# Side-chain swaps in a minibinder against a Fusarium COQ10 protein

The target is the coenzyme Q-binding protein COQ10 START domain-containing protein from the Fusarium oxysporum species complex. Every structure and binding outcome described here comes from computation, and none from experiment.

Target sequence: MGQKASLVVEVEIDAPVEVVKLLFKDFPRFPEWSSWSIEPVVSSKKIDDLMPMEKMKVDVKDAKLTATLLVSNSFQIPQITFLTKYQRNDPDVFEWEGGLWPLVTGRHEFSWRASRKTPGGTTFTQRENWHGLIVFLWKPGWIIGRSAKRNFEGFSAEVKREAERRAAVL

Starting design, a 73-residue minibinder: NERLEAFRRESERRFASSSPDNPLAAILEQIGLFKRFRADVEATGSSEEADDLIELALVVFLSRLQQILERAQ

Modelled complex:
Amino acid sequence: MGQKASLVVEVEIDAPVEVVKLLFKDFPRFPEWSSWSIEPVVSSKKIDDLMPMEKMKVDVKDAKLTATLLVSNSFQIPQITFLTKYQRNDPDVFEWEGGLWPLVTGRHEFSWRASRKTPGGTTFTQRENWHGLIVFLWKPGWIIGRSAKRNFEGFSAEVKREAERRAAVL
Amino acid sequence: NERLEAFRRESERRFASSSPDNPLAAILEQIGLFKRFRADVEATGSSEEADDLIELALVVFLSRLQQILERAQ
């Protein structure tokens, strides 16, 4: 089975839950506001037409793992591409599973709910649980864990910025 | 660094002697080697020097795992 690890990133968004939900589920518009791209492998499908375990492609543009991993300049990654499988699309949750079996498998969950801290706002949460043979590398403070946290925080900040922008013009 | 070069050579030697038909065994060998290297470096080096060596070894380790999986396809 290997080791397990998890990461949770949460942000408060000053925008209604419906704004955040509609923003997140509108995958074709991601390039307008996000460095992430989420799309089914069959690009003609909409999020609501996905079948369980359907393959998806996730791209994170300009995501460098760490400067240290690139110190030799022998390996440059202009973007990271993940092949994932759709798991859930509920009114308040979207989830995929991906990775490179048997080395590491990650289950990534996005959720949005009415905020208890920000009146009229949204708490947007990213949660990932990893398992596999190399998950011992995902310890807090290590390079891979730091890079994952940085990427998740970046996406959450992008969601926050765009959701609040859209809410301001309603 | 002599320890990093020894690690790189041993990683390559174990890969070359491993079977494409058993990638799991090859992966487990590389994991064991990397864990031993990390433990040895952490026990004997300064935290800054140890971190640098471990990060370089991680590049070697991950590249080797990718090679094992590609060879098995």

The binder lays helices 2 and 3 across a hydrophobic surface. From helix 2, Ile27 meets target Leu103, while Ile31, Phe34, Lys35 and Arg38 gather around target Phe136. From helix 3, Ile54, Glu55 and Leu58 follow the target's Trp142–Ile144 stretch, and Phe61 covers target Ile134, Phe136 and Leu137. Farther along, binder Leu65 and Leu69 both reach target Leu103. Each round modifies the best design so far, called the working design, and is compared with it.

## Round 1

Glu55→Ile + Phe61→Trp lowers predicted affinity. Ile55 keeps target Ile143 and adds target Leu69, while Trp61 touches the same residues as the phenylalanine. The binder shifts, however, and its Arg38 leaves target Phe136. The larger indole may need more room than this patch offers, though the paired swaps cannot be separated.

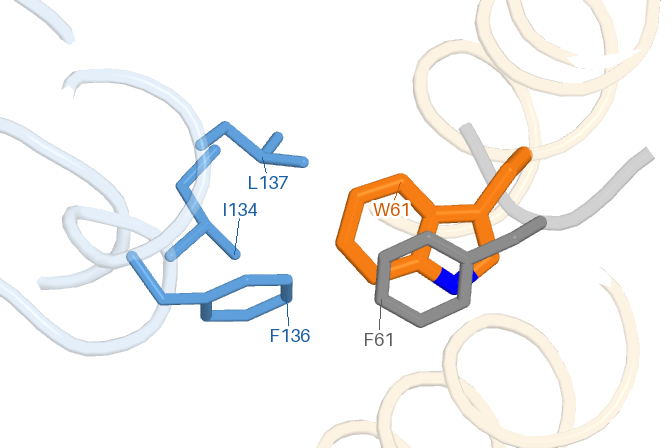
Phe61→Trp beside target Ile134, Phe136 and Leu137, with the old side chain gray, the new one orange and target residues blue. These views use one predicted model apiece and draw its polar contacts as dashes; the text counts only contacts that most of the models share.

## Round 2

With Ile54→Leu + Leu58→Phe + Phe61→Val, predicted affinity is far lower, and no reliable bound arrangement emerges. The original side chains cover the target from Ile134 across to Trp142 and Ile144. All the replacements are hydrophobic too, which suggests that the distribution of bulk along helix 3 matters.

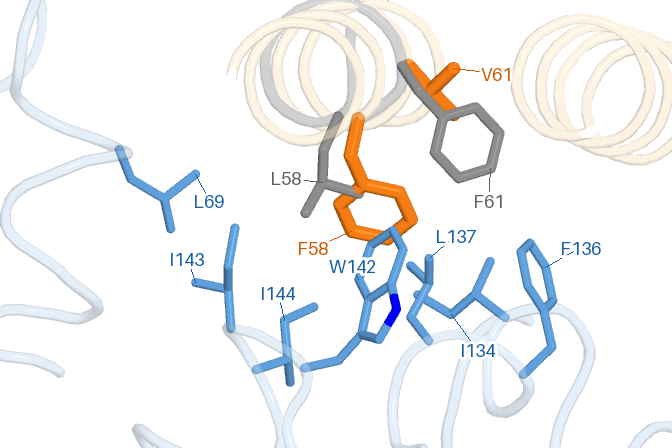
Leu58→Phe and Phe61→Val, overlaid on the earlier pose near target Ile134, Phe136, Leu137 and Ile144.

## Round 3

Glu55→Leu leaves predicted affinity about the same. Leucine rests against target Ile143 just as glutamate does. Glutamate's methylene groups may already supply the nonpolar contact available here, and the starting design stays in place.

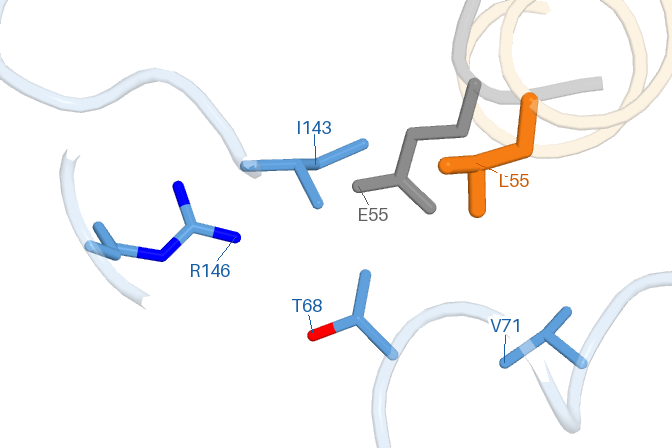
Glu55→Leu with target Thr68, Val71, Ile143 and Arg146.

## Round 4

Predicted affinity is higher with Arg38→Val. Arginine lies against target Phe136 and Trp142, whereas valine touches only Trp142, so added contact does not explain the gain. A plausible reason is the removal of a positive charge, which is costly to shield from water beside a largely nonpolar patch. Val38 joins the working design.

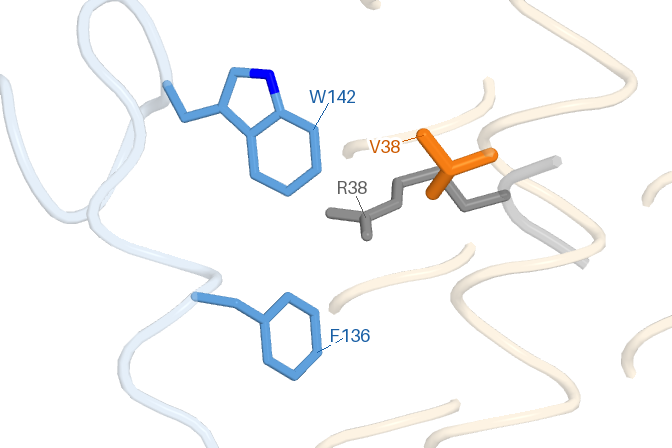
Arg38→Val next to target Phe136 and Trp142.

## Round 5

Leu65→Ile gives far lower predicted affinity. Leucine sits against target Leu103, but isoleucine only grazes it and target Ile80. The binder moves, gaining a salt bridge from its Asp51 to target Arg146, while its Ile27, Ile54 and Leu58 lose target Leu103, Trp142 and Leu137, respectively. Branching closer to the backbone seems to suit this particular pose poorly.

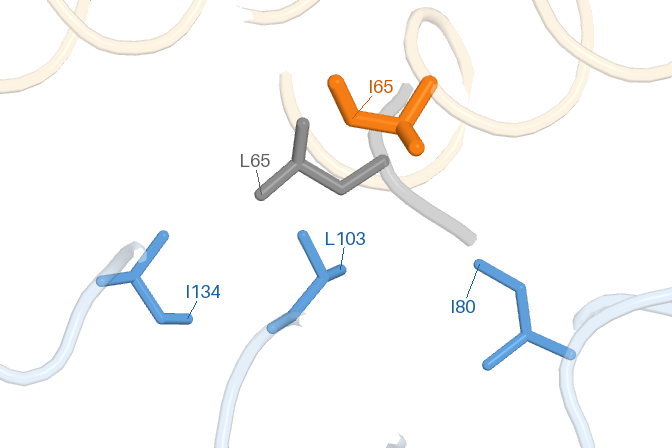
Leu65→Ile among target Ile80, Leu103 and Ile134.

## Round 6

For Glu55→Asp + Ser63→Glu, predicted affinity is lower. Asp55 loses glutamate's contact with target Ile143, and position 63 has no lasting contact before or after. Aspartate is one methylene shorter and may not reach the target from where helix 3 currently sits.

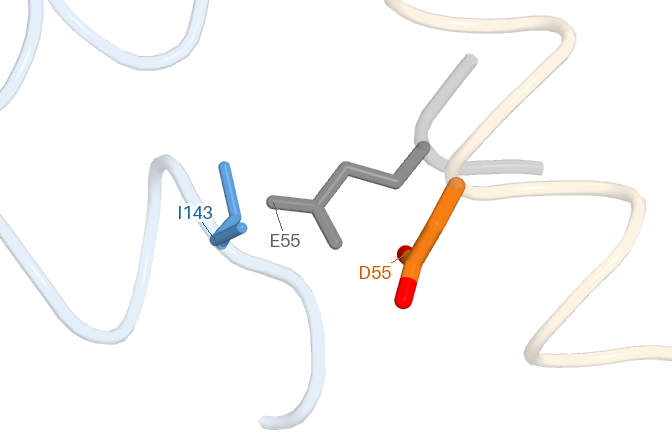
Glu55→Asp and target Ile143.

## Round 7

Leu28→Met + Leu65→Val + Leu69→Trp lowers predicted affinity. Met28 makes fuller contact with target Leu133, but Val65 only brushes target Leu103, and Trp69 gives up target Leu100 and Leu103. The pose shifts with the same gains and losses elsewhere as in round 5, suggesting the β-branched residue at 65 as a shared cause.

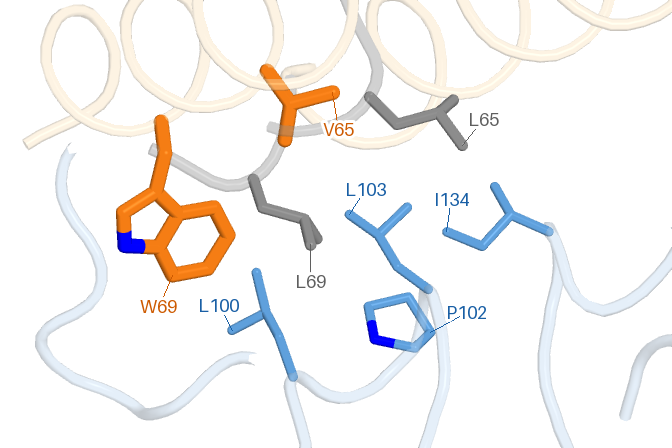
Leu69→Trp and Leu65→Val near target Leu100, Pro102, Leu103 and Ile134.

## Round 8

Leu58→Thr + Ser63→Glu yields higher predicted affinity. Leu58 touches target Leu137 and Ile144, while the smaller threonine meets target Ile143. The binder resettles, bringing its Leu62 onto target Leu137 and its Leu28 onto target Leu133. In exchange, binder Leu65 leaves target Leu103 and binder Leu69 leaves target Leu100.

Glu63 has no stable partner on the target, so reduced bulk at 58 is the likelier explanation, though it is not tested alone. Both swaps are carried forward.

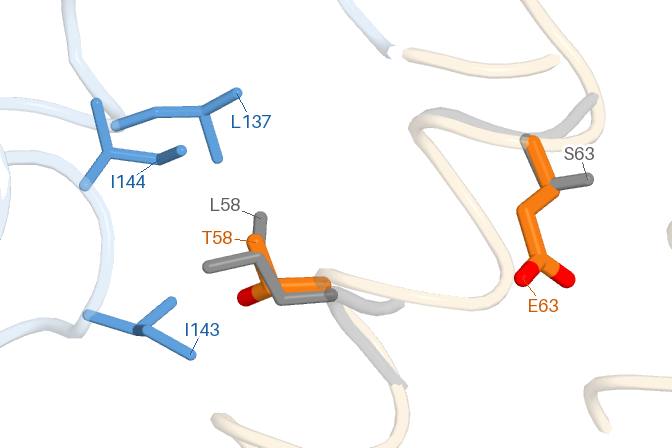
Leu58→Thr and Ser63→Glu with target Leu137, Ile143 and Ile144, the old binder overlaid on the new pose.

## Round 9

The reversal Val38→Arg makes predicted affinity far lower. Arginine still reaches target Trp142, but the pose changes: binder Leu28 loses target Leu133, and binder Leu62 loses target Leu69 and Leu137. Together with round 4, this shows arginine is disfavored here in both backgrounds.

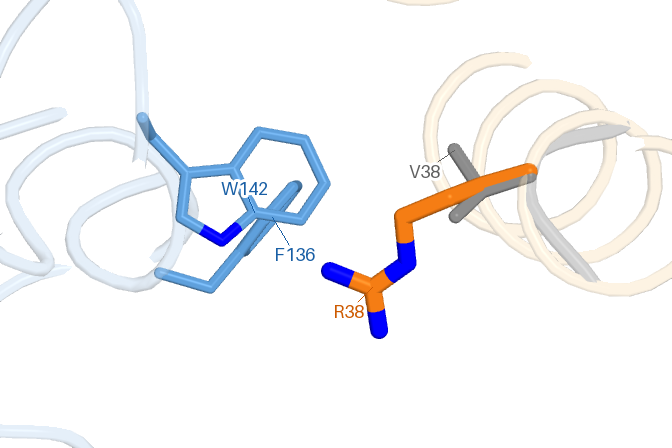
Val38→Arg by target Phe136 and Trp142, the old binder overlaid on the new pose.

## Round 10

Predicted affinity is essentially unchanged by Val38→Met. Methionine keeps target Trp142 and adds Phe136, but binder Leu28, Phe34 and Phe61 lose target Leu133, Trp142 and Phe136, respectively. These changes may offset one another. Since a long neutral chain fits, length alone is unlikely to be arginine's problem. Val38 stays.

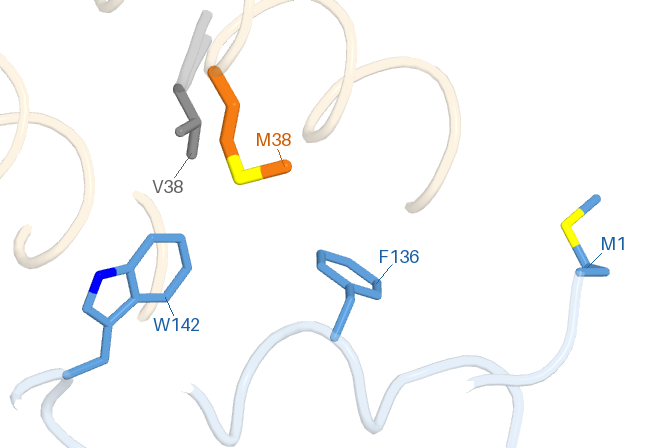
Val38→Met with target Met1, Phe136 and Trp142.

## Round 11

Leu28→Arg + Val38→Glu holds predicted affinity about level. Arg28 preserves the contact with target Leu133, and Glu38 keeps target Trp142 while forming a salt bridge to target Lys139. That lysine offers another possible reason why a positive charge fares poorly at 38. Binder Asp21, Pro23 and Leu24 also gain contacts around target Gln79 and Ile80, with no net benefit. Neither swap is kept.

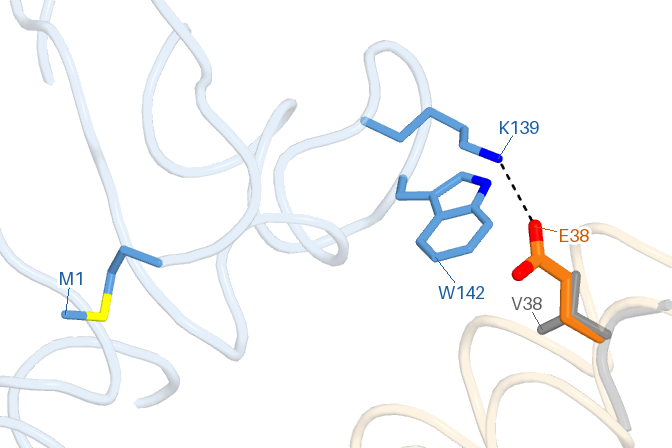
Val38→Glu with target Met1, Lys139 and Trp142.

## Round 12

After Asn22→Ser + Leu24→Phe, predicted affinity is lower. Leu24 lies against target Gln79 and makes a backbone hydrogen bond to it, while Asn22 skims the same residue. In the shifted variant, Phe24 meets target Pro102 instead, Ser22 has no lasting contact, and binder Leu28 leaves target Leu133. Releasing the target's Gln79 loop may loosen this end of the interface.

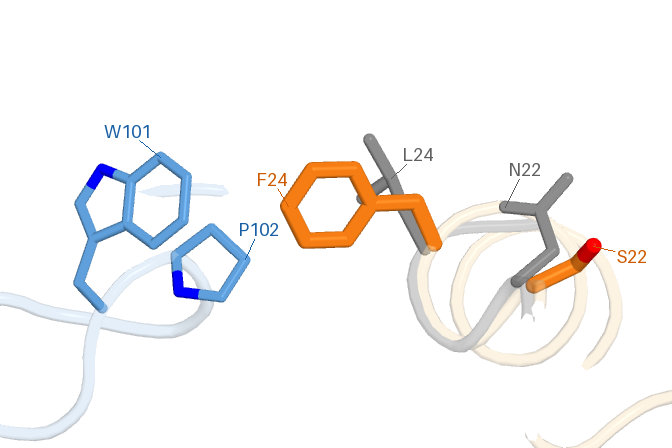
Leu24→Phe and Asn22→Ser near target Trp101 and Pro102, the old binder overlaid on the new pose.

## Round 13

Gln30→Phe + Lys35→Val + Thr58→Leu results in far lower predicted affinity, and the binder cannot be placed with confidence. In the working design, Lys35 leans on target Phe136, Thr58 meets target Ile143, and Gln30 has no regular partner. Shortening 35 or restoring bulk at 58 could each hurt, but the cause remains unresolved.

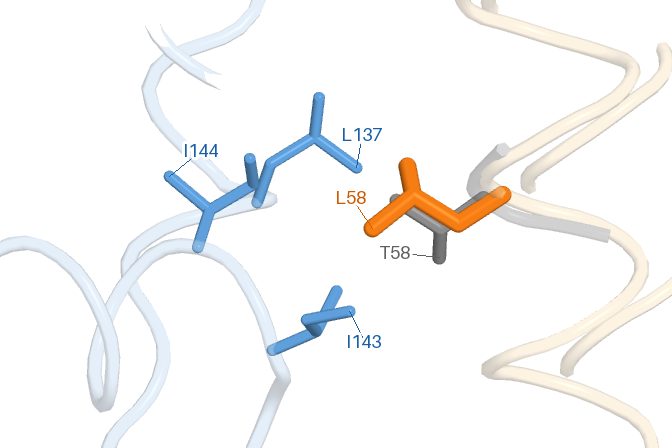
Thr58→Leu, overlaid on the earlier pose beside target Leu137, Ile143 and Ile144.

## Round 14

Predicted affinity is lower with Thr58→Ile + Leu62→Phe. Both positions keep their partners, with Ile58 adding target Trp142 and Phe62 adding target Leu70. Nearby, however, binder Phe61 loses target Phe136. The larger side chains may gain their contacts at the expense of the helix's overall fit.

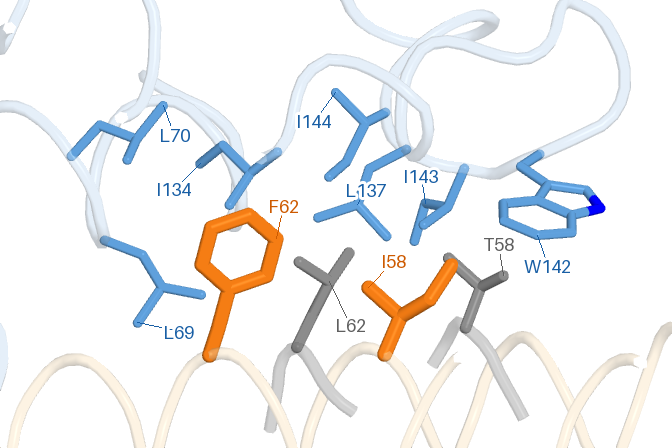
Leu62→Phe and Thr58→Ile among target Leu69, Leu70, Leu137, Trp142, Ile143 and Ile144.

## Round 15

With Ile27→Tyr + Ile31→Tyr, predicted affinity is much lower, and the model finds no dependable complex. Ile27 normally meets target Leu103, and Ile31 nestles among target Leu133, Ile134 and Phe136. Tyrosine brings a large ring and a polar hydroxyl, which at least one of these nonpolar sites probably cannot accommodate.

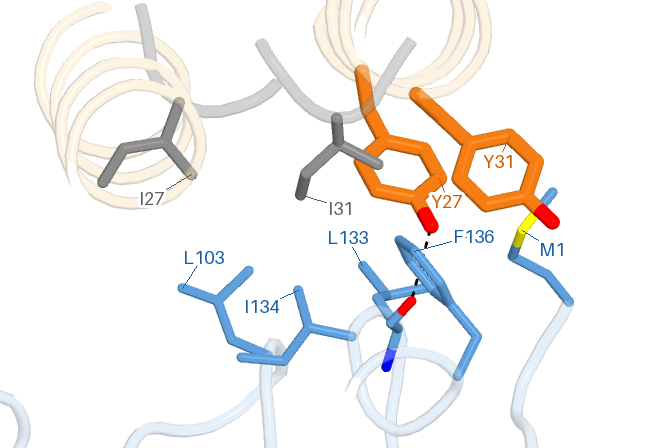
Ile31→Tyr and Ile27→Tyr, overlaid on the earlier pose near target Leu103, Leu133, Ile134 and Phe136.

## Round 16

Glu29→Val + Asp51→Asn + Glu55→Asp gives higher predicted affinity. By now Glu55 both touches target Ile143 and forms a salt bridge with target Arg146. Asp55 retains these and adds a hydrogen bond to the backbone of Ile143. Asn51 lightly brushes target Trp142, and position 29 stays out of contact.

Unlike in round 6, aspartate reaches the target, perhaps because the binder has since moved. The other swaps remove negative charges and may also contribute. All three enter the working design.

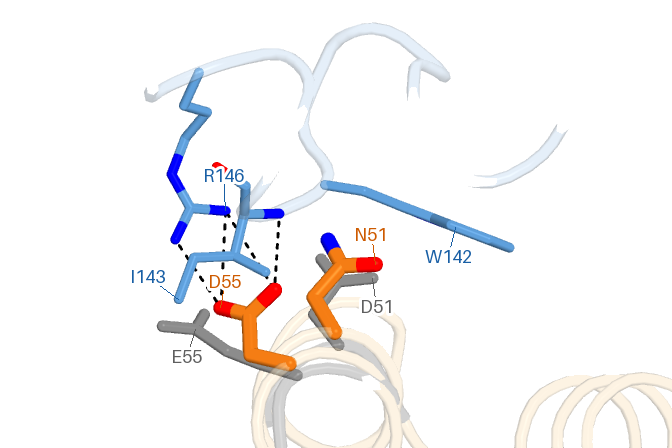
Glu55→Asp and Asp51→Asn with target Trp142, Ile143 and Arg146.

## Round 17

Leu24→Ile + Leu65→Ile makes little difference to predicted affinity. Ile24 keeps target Gln79 and adds Ile80 and Pro102, while Ile65 trades target Ile134 for glancing contact with target Leu69 and Leu103. Binder Leu69 gains target Ile80 and Leu103. These gains may compensate for Ile65, or the current pose may tolerate it better than that of round 5. The pair is set aside.

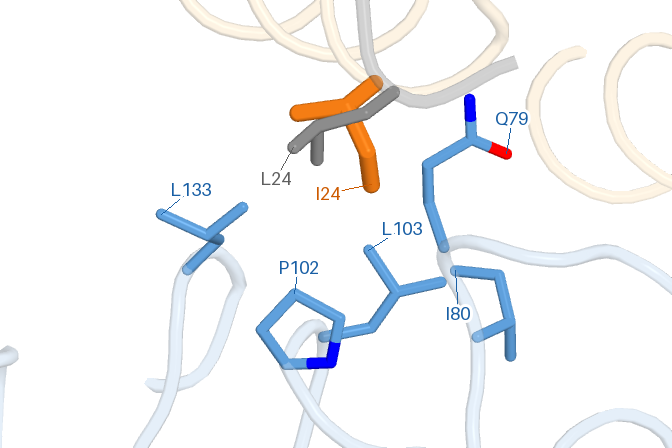
Leu24→Ile near target Gln79, Ile80 and Pro102.

## Round 18

Thr58→Tyr lowers predicted affinity. Threonine touches target Ile143 and Ile144. Tyrosine also reaches target Trp142 and Leu137, hydrogen bonding to the latter's backbone. Despite some gains elsewhere, binder Asp55 loses its hydrogen bond, and binder Phe61 and Leu62 lose target Ile134 and Leu137, respectively. The ring appears to displace interactions worth more than its own.

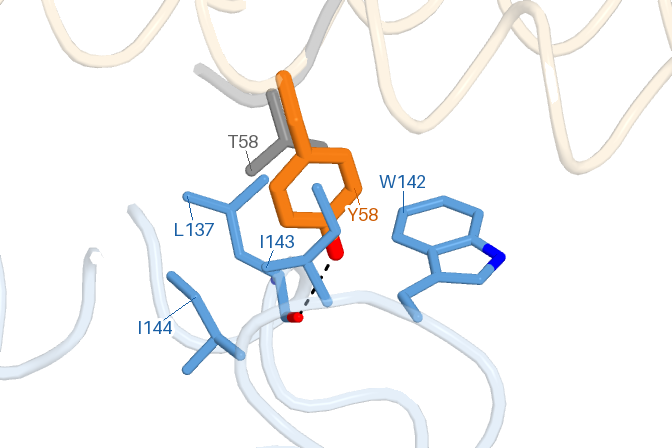
Thr58→Tyr among target Leu137, Trp142, Ile143 and Ile144.

## The final design and what the target wants

The best design comes from round 16 and carries Glu29→Val + Arg38→Val + Asp51→Asn + Glu55→Asp + Leu58→Thr + Ser63→Glu. Its predicted affinity is far higher than the starting design's, and its interface is modelled with confidence.

Final sequence: NERLEAFRRESERRFASSSPDNPLAAILVQIGLFKRFVADVEATGSSEEANDLIDLATVVFLERLQQILERAQ

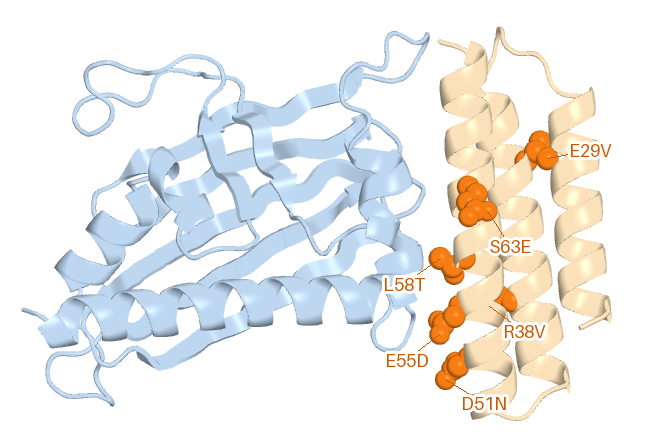
The whole final complex, with the target pale blue, the binder pale orange and side chains that differ from the start as orange spheres.

The predictions favor keeping the hydrophobic center. Binder Ile27 meets target Leu103, while binder Ile31, Phe34, Phe61 and Leu62 together cover target Leu133, Ile134, Phe136 and Leu137. Around them, binder Leu24, Lys35, Ile54 and Leu65 rest on target Gln79, Phe136, Trp142 and Ile134, respectively, and binder Leu69 reaches target Phe75 and Ile77.

At binder position 38, beside target Trp142, they favor valine, with methionine comparable and glutamate tolerated alongside Arg28. At 58 they favor a small residue such as threonine, which seems to leave room for its neighbors. With that in place, Asp55 can engage target Arg146 and the Ile143 backbone.

The predictions argue most directly against Arg38, Tyr58 and, in the earlier pose, Ile65. New or larger aromatic rings at 24, 27, 31, 61, 62 and 69 also accompany lower predicted affinity, though only in combined swaps. On this surface, a side chain's extra contacts need to be weighed against those its neighbors lose.